The target is a NIPSNAP domain-containing protein from Actinomycetes, or possibly one domain of it.

Target sequence: MFYEIRRYRTWPGMRDEWVEYMEGTVIPYMTGHGMAVVASLIDAEDPDGYLTMRRFASEAQHERVYAAVYETDRWKNEIYPMVEKLLDLDAVTVTRAAPTPHSPQP

The site combines a helical stretch from Glu63 to Glu84, a loop carrying Asp88, Leu89 and Asp90, and nearby residues including Arg6, Trp11 and Val92. The binder is a nanobody, numbered sequentially along its chain.

Starting sequence: DVQLVESGGGSVQAGGSLRLSCAASGKLSYEASVGWFRQAPGKEREGVAAGIRGSPKPYYADSVKGRFTVSLDNAENTVYLQMNSLKPEDTALYYCAAKELPTRRLLDPSKYDYWGQGTQVTVSS

All structures and binding outcomes here are predictions from a model, not experimental results. Each variant is compared with the parent sequence, the best design up to that point.

## Position 101

Does it matter where a side chain branches? L101I changes a CDR3 leucine resting against the target's Val92. By the model, the variant is less likely to bind, and it has no reliable placement on the target. Isoleucine branches closer to the backbone, which may suit this loop poorly.

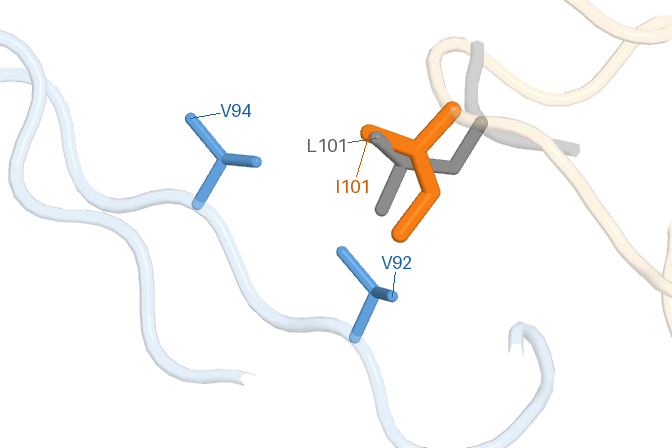
L101I near Val92 and Val94, with the old side chain gray, the new one orange and the target's residues blue. In every panel, a dashed line is a polar contact in that particular model; the text follows the consensus of the predictions, so the two can differ.

## Positions 52 and 53

What does I52L+R53E do to CDR2? Ile52 grazes the target's Tyr80, and Arg53 its Lys76. Predicted binding becomes less likely, and the docking is uncertain. The altered shape or the added negative charge beside an acidic surface could be responsible; this pair cannot separate them.

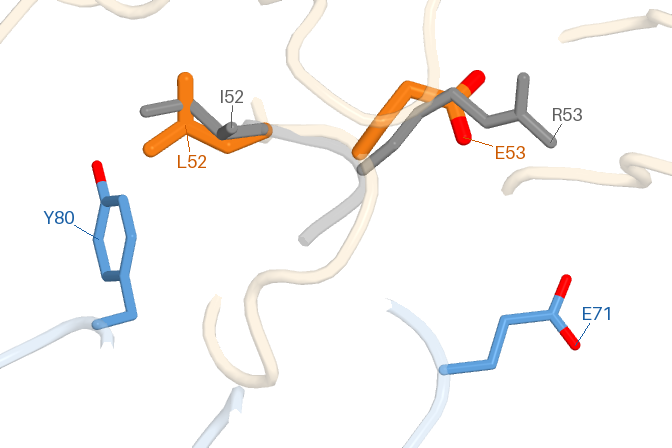
I52L+R53E with the target's Glu71 and Tyr80.

## Position 53

Can a ring stand in for that arginine? R53Y gives up a glancing contact with the target's Lys76. The model finds binding about as likely as before. Tyr53 makes no lasting contact, although the binder's Tyr30 gains a hydrogen bond to the target's Glu71. Arginine seems dispensable, but the parent stays.

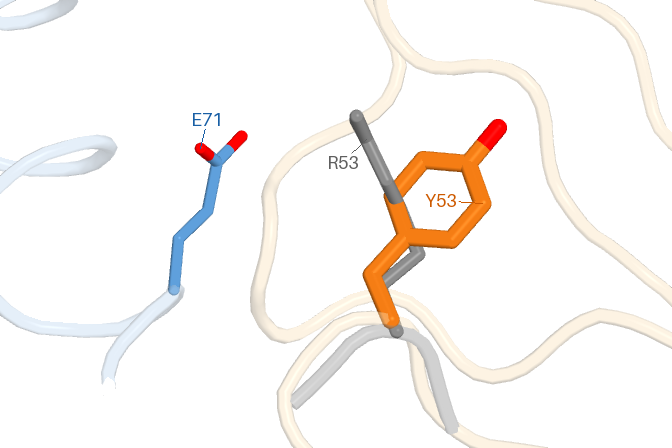
R53Y with the target's Glu71.

## Position 31

What happens when an acid becomes an amide? E31Q alters a CDR1 glutamate that forms a salt bridge with the target's Arg6 and lies against its Tyr70. This variant is less likely to bind, by the model, which cannot place it with confidence. Glutamine is similar in size but neutral, so the charge pairing probably matters.

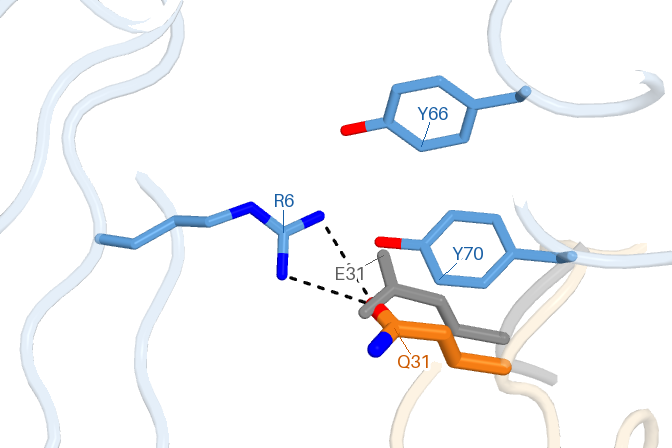
E31Q with the target's Arg6, Tyr66 and Tyr70.

## Position 54

Is there room for a ring in place of glycine? G54Y sits in CDR2, where Gly54 only brushes the target's Tyr70, Trp75, Lys76 and Tyr80. The model rates the variant more likely to bind. Tyr54 nestles against the target's Tyr70, Trp75 and Tyr80, probably covering aromatic surface that glycine leaves bare, and the binder's Tyr30 gains a hydrogen bond to the target's Glu71. G54Y enters the parent sequence.

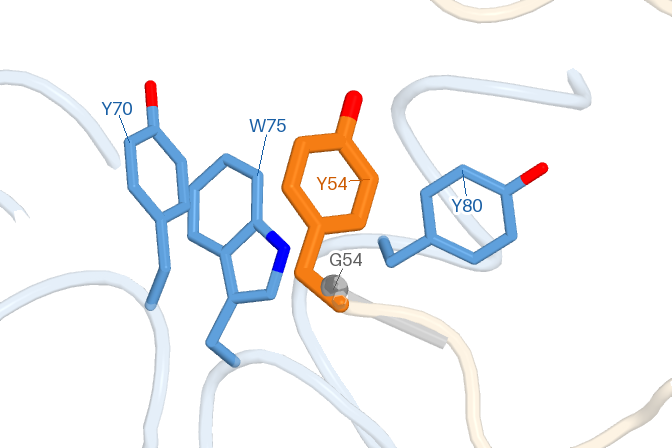
G54Y with the target's Tyr70, Trp75 and Tyr80.

## Positions 100 and 102

How does CDR3 respond to E100R+P102W? Glu100 has no stable contact with the target, while Pro102 leans on its Leu89. Binding is far less likely, by the model, and no dependable complex emerges. With a charge reversed and a large ring added together, neither swap can be singled out.

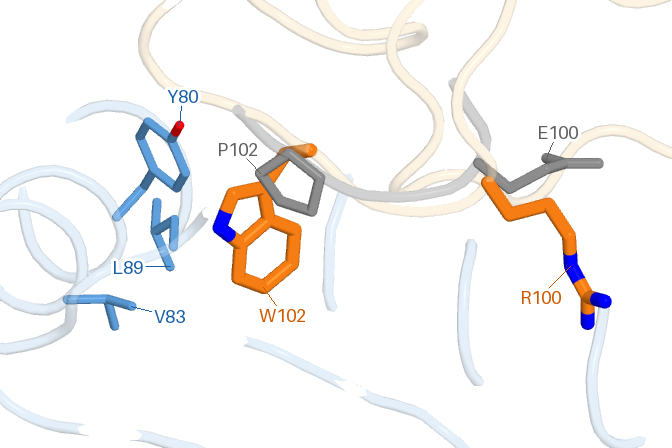
E100R+P102W with the target's Tyr80, Val83 and Leu89.

## Position 106

What about stiffening CDR3? L106P replaces a leucine with no consistent target contact. The predicted chance of binding hardly moves. Pro106 also stays clear, but the binder's Leu101 reaches the target's Val94 and its Lys111 pairs with the target's Asp90. Meanwhile the binder's Tyr30 loses its bond to the target's Glu71, and its Pro102 leaves the target's Leu89. Gains and losses may cancel, and the swap is not kept.

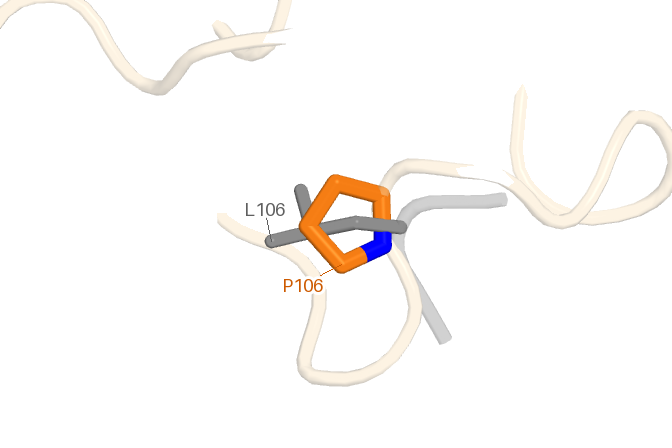
L106P, with no target residue close enough to draw.

## Position 58

And removing a proline from CDR2? P58L changes a residue that makes no regular contact with the target. By the model, binding is neither more nor less likely. Leu58 remains off the interface, which probably explains the tolerance, though the binder's Leu101 picks up the target's Val94. The parent is unchanged.

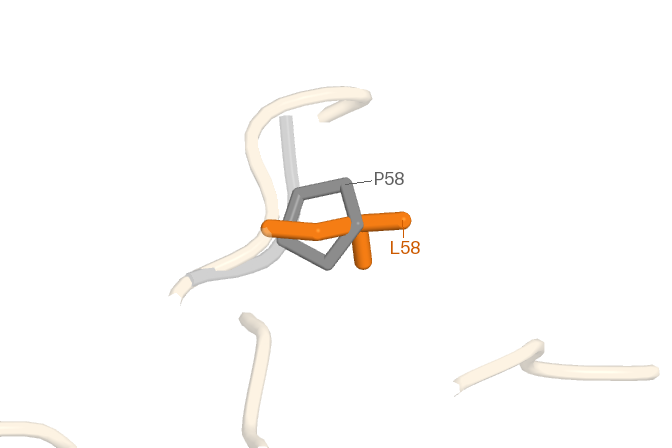
P58L, with no target residue within drawing range.

## Position 52

What would a larger side chain do here? I52Y replaces an isoleucine that skims the target's Tyr80 and Leu89. The variant is less likely to bind, by the model. Yet Tyr52 packs against and hydrogen-bonds to the target's Tyr80, and the binder's Arg104 gains contacts with the target's Glu84 and Leu87 backbone. These added contacts do not explain the decline.

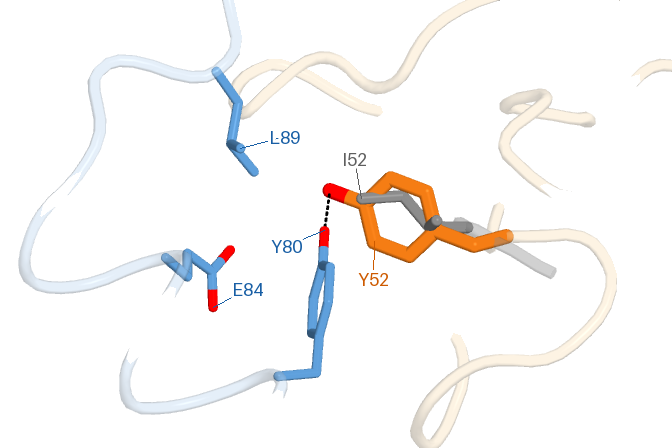
I52Y with the target's Tyr80, Glu84 and Leu89.

## Position 59

Does this hydroxyl count? Y59F removes it from a CDR2 tyrosine with no persistent target contact. The modelled likelihood of binding stays about level. Phe59 finds no partner either, so the hydroxyl seems to contribute little in this parent, which keeps its tyrosine.

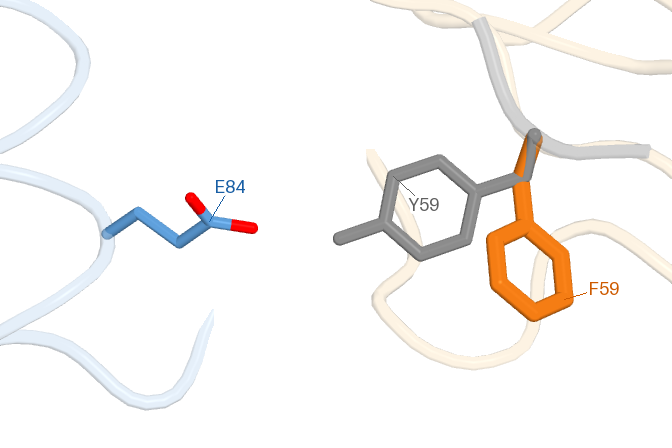
Y59F with the target's Glu84.

## Position 54 again

Could a positive charge serve in place of the ring? Y54K replaces the tyrosine lying against the target's Tyr70, Trp75 and Tyr80. The model judges binding less likely and settles on no clear arrangement. Lysine can interact with aromatic rings, but its flexible chain probably covers them less well than tyrosine's flat face.

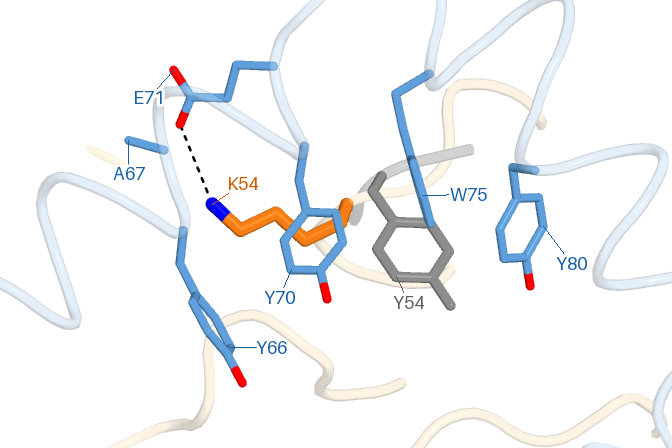
Y54K with the target's Tyr66, Ala67, Tyr70, Glu71, Trp75 and Tyr80.

## Positions 58 and 102

What comes of replacing two prolines, in P58L+P102W? Pro58 sits off the interface, and Pro102 touches the target's Leu89. This variant is more likely to bind, by the model, and becomes the parent sequence.

Leu58 still makes no steady contact, but Trp102 spreads across the target's Trp75, Tyr80, Val83 and Leu89, while the binder's Tyr54 withdraws from the first two. In CDR1, Tyr30 gains packing and a hydrogen bond with the target's Glu63, and Glu31 bonds to the target's Tyr70. Since P58L alone changes little, the likely source of the gain is tryptophan filling a hydrophobic patch.

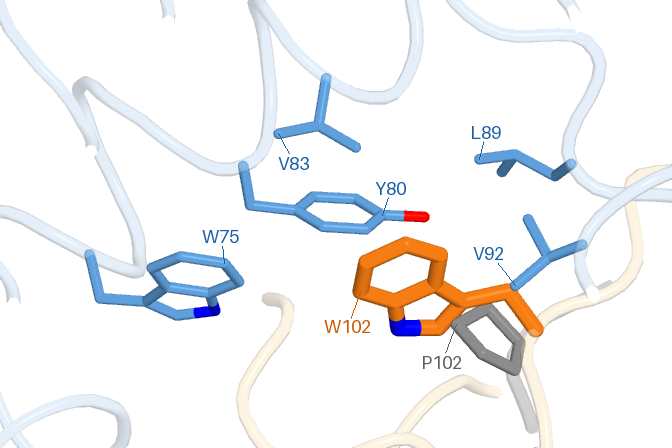
P102W with the target's Trp75, Tyr80, Val83, Leu89 and Val92.

## Position 100

What does E100R do by itself, with Trp102 already present? Glu100 has no steady partner on the target. Binding becomes less likely in the model. Arg100 finds no partner either, and the binder's Tyr30 loses hold of the target's Glu63. The effect may be indirect, through loop shape or charge, and it points to E100R as the liability in E100R+P102W.

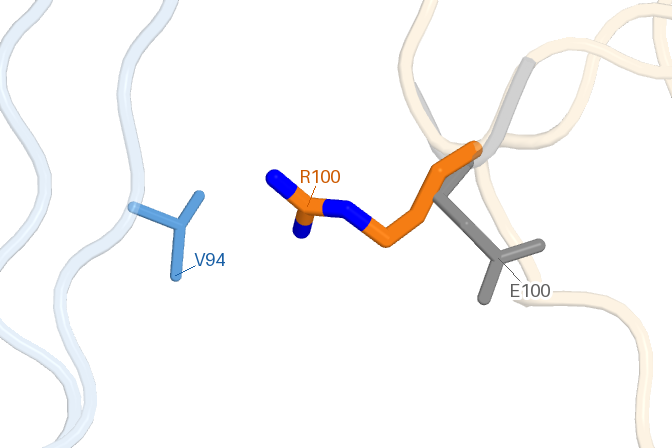
E100R with the target's Val94.

## Phenylalanine at 103

Can a ring replace a small polar residue? T103F changes a CDR3 threonine that hydrogen-bonds to the target's Asp90. By the model, this variant is less likely to bind. Phe103 only grazes the target's Leu89 and Asp90. The binder's Arg104 and Lys111 gain contacts with that aspartate, but Arg104 loses a bond to the target's Glu84 backbone. The ring may be too bulky here.

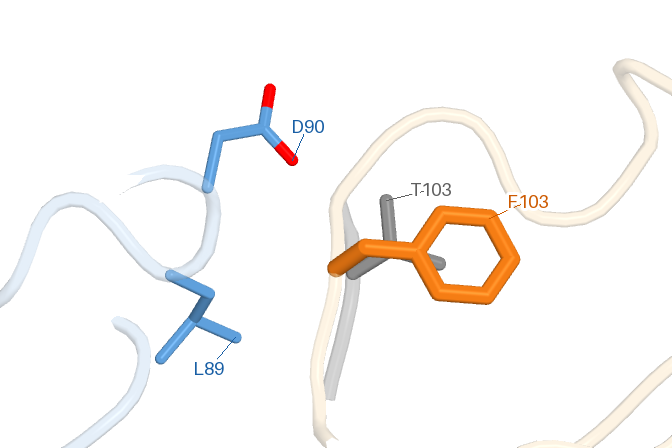
T103F with the target's Leu89 and Asp90.

## Arginine at 103

What about a positive charge beside an acid? T103R replaces the same threonine, bonded to the target's Asp90. The model again finds binding less likely. Arg103 forms no salt bridge and merely brushes the target's Leu89 and Asp90, while the binder's Arg104 shifts as it does with phenylalanine. Size may again be the obstacle.

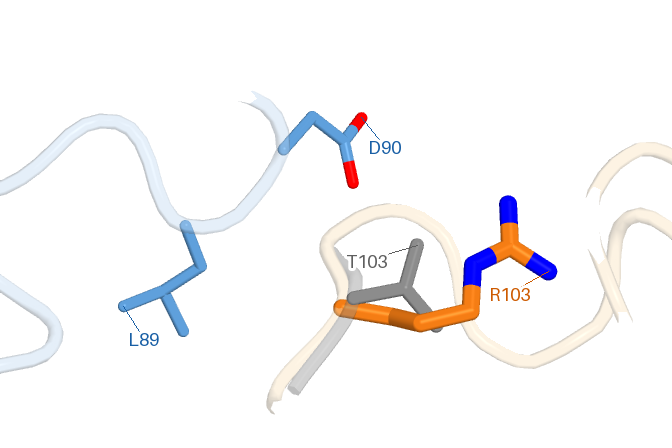
T103R with the target's Leu89 and Asp90.

## Position 30

How does a smaller ring fare in CDR1? Y30H changes a tyrosine that hydrogen-bonds to the target's Glu63 and lies along its Glu63, Tyr66, Ala67, Tyr70 and Glu71. Predicted binding is about as likely as before. His30 stays against the target's Tyr66, Tyr70 and Glu71 and bonds to the last, so a polar ring seems sufficient even without reaching Glu63. The parent keeps Tyr30.

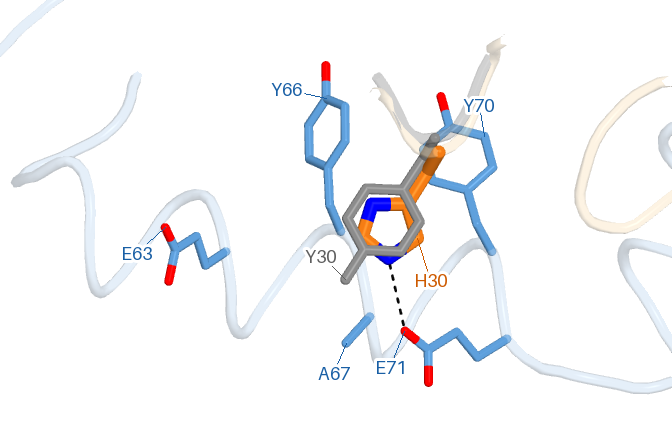
Y30H with the target's Glu63, Tyr66, Ala67, Tyr70 and Glu71.

## Position 106 again

What does L106P do in a parent carrying Leu58 and Trp102? Leu106 still has no stable target contact. This time the variant is more likely to bind, by the model, and the swap is carried forward. Pro106 stays off the target, but the binder's Arg104 and Lys111 gain salt bridges to the target's Asp88 and Asp90, respectively, as Arg104 releases the target's Glu84 backbone. Proline may steady a loop shape that pays off only alongside Trp102.

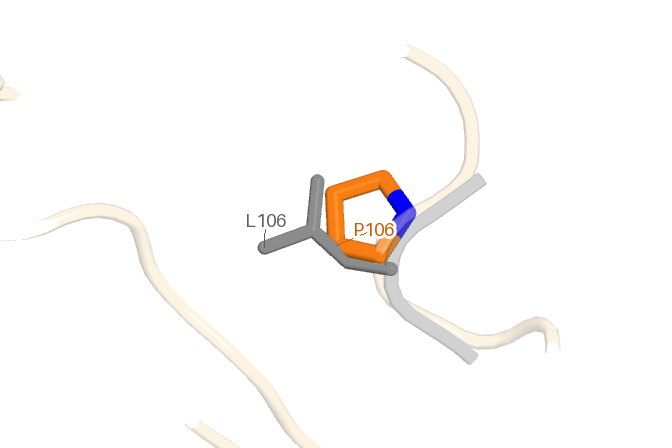
L106P, with no target residue near enough to show.

## Positions 103 and 104

Can amides serve at the target's acidic loop, as in T103N+R104N? Thr103 hydrogen-bonds to the target's Asp90. Arg104 rests on the target's Trp11, forms salt bridges with its Asp88 and Asp90, and bonds to Asp90 through the backbone too.

The model sees little change in the likelihood of binding, so the parent stands. Asn103 hardly meets the target. Asn104 keeps the backbone bond, packs against the target's Trp11, Leu89 and Asp90, and hydrogen-bonds to its Asp88 and Leu89 backbone. These neutral contacts may make up for the salt bridges.

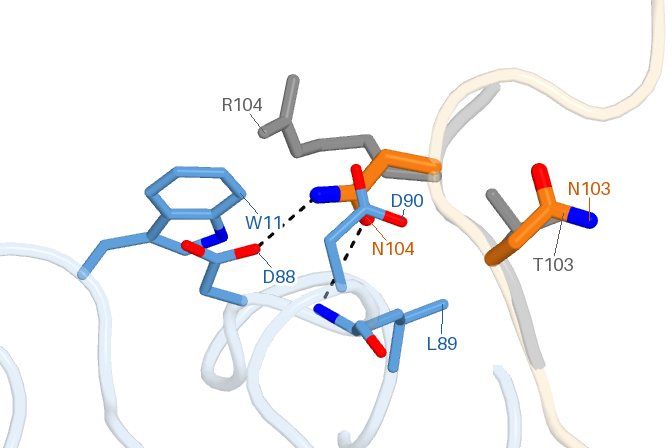
T103N+R104N with the target's Trp11, Asp88, Leu89 and Asp90.

## Isoleucine at 103

What if threonine's branching stays but its hydroxyl goes? T103I removes the group that bonds to the target's Asp90. Binding remains about equally likely, by the model, and the swap is not kept. Ile103 only skims the target's Leu89 and Asp90, and the binder's Arg104 loses its salt bridge to the target's Asp88. Compact size seems to matter more here than the hydrogen bond.

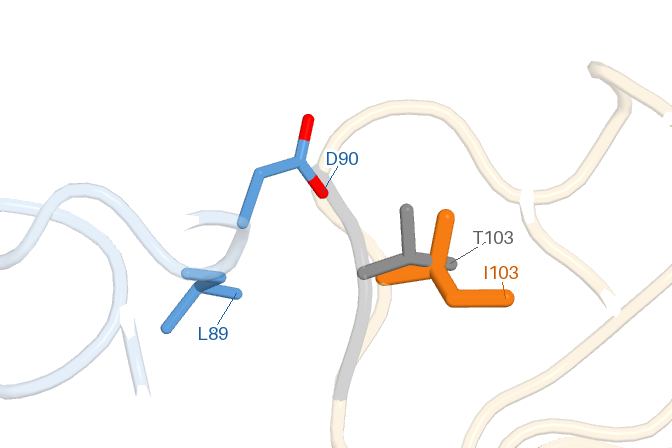
T103I with the target's Leu89 and Asp90.

## What the target wants

The best design carries G54Y+P58L+P102W+L106P. By the model, it is far more likely to bind than the starting nanobody, and its interface is confidently predicted.

Final sequence: DVQLVESGGGSVQAGGSLRLSCAASGKLSYEASVGWFRQAPGKEREGVAAGIRYSPKLYYADSVKGRFTVSLDNAENTVYLQMNSLKPEDTALYYCAAKELWTRRPLDPSKYDYWGQGTQVTVSS

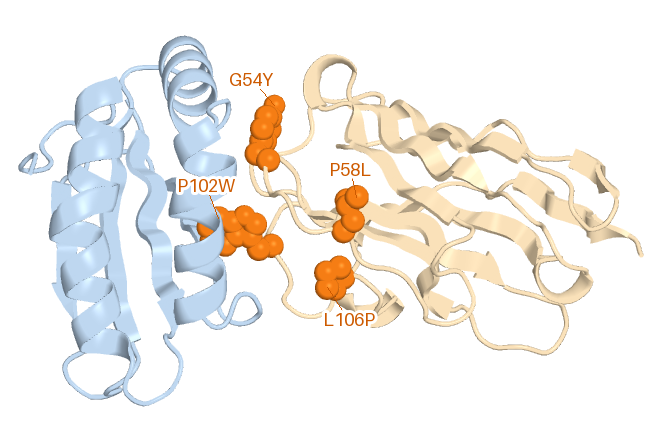
The final complex, with the target pale blue, the binder pale orange and side chains that differ from the start as orange spheres.

The predictions favor rings over the target's aromatic and hydrophobic surface. In the final complex, the binder's Tyr54 meets the target's Tyr70 and Glu71, and its Trp102 covers the target's Tyr80, Val83, Leu89 and Val92. Binder position 30 accepts tyrosine or histidine along the helix bearing the target's Tyr66.

Polar contacts flank these rings. The predictions favor an acid at binder position 31, facing the target's Arg6. The target's Asp88 and Asp90 take polar partners from CDR3: the binder's Arg104 pairs with both, and its Arg105 and Lys111 with Asp90, although asparagines at 103 and 104 together do about as well. Binder position 103 suits a compact residue, and proline at 106 helps once Leu58 and Trp102 are present.

On the binder, the predictions argue against glutamine at 31, tyrosine at 52, the I52L+R53E pair, lysine at 54, arginine at 100, isoleucine at 101, and bulky side chains at 103.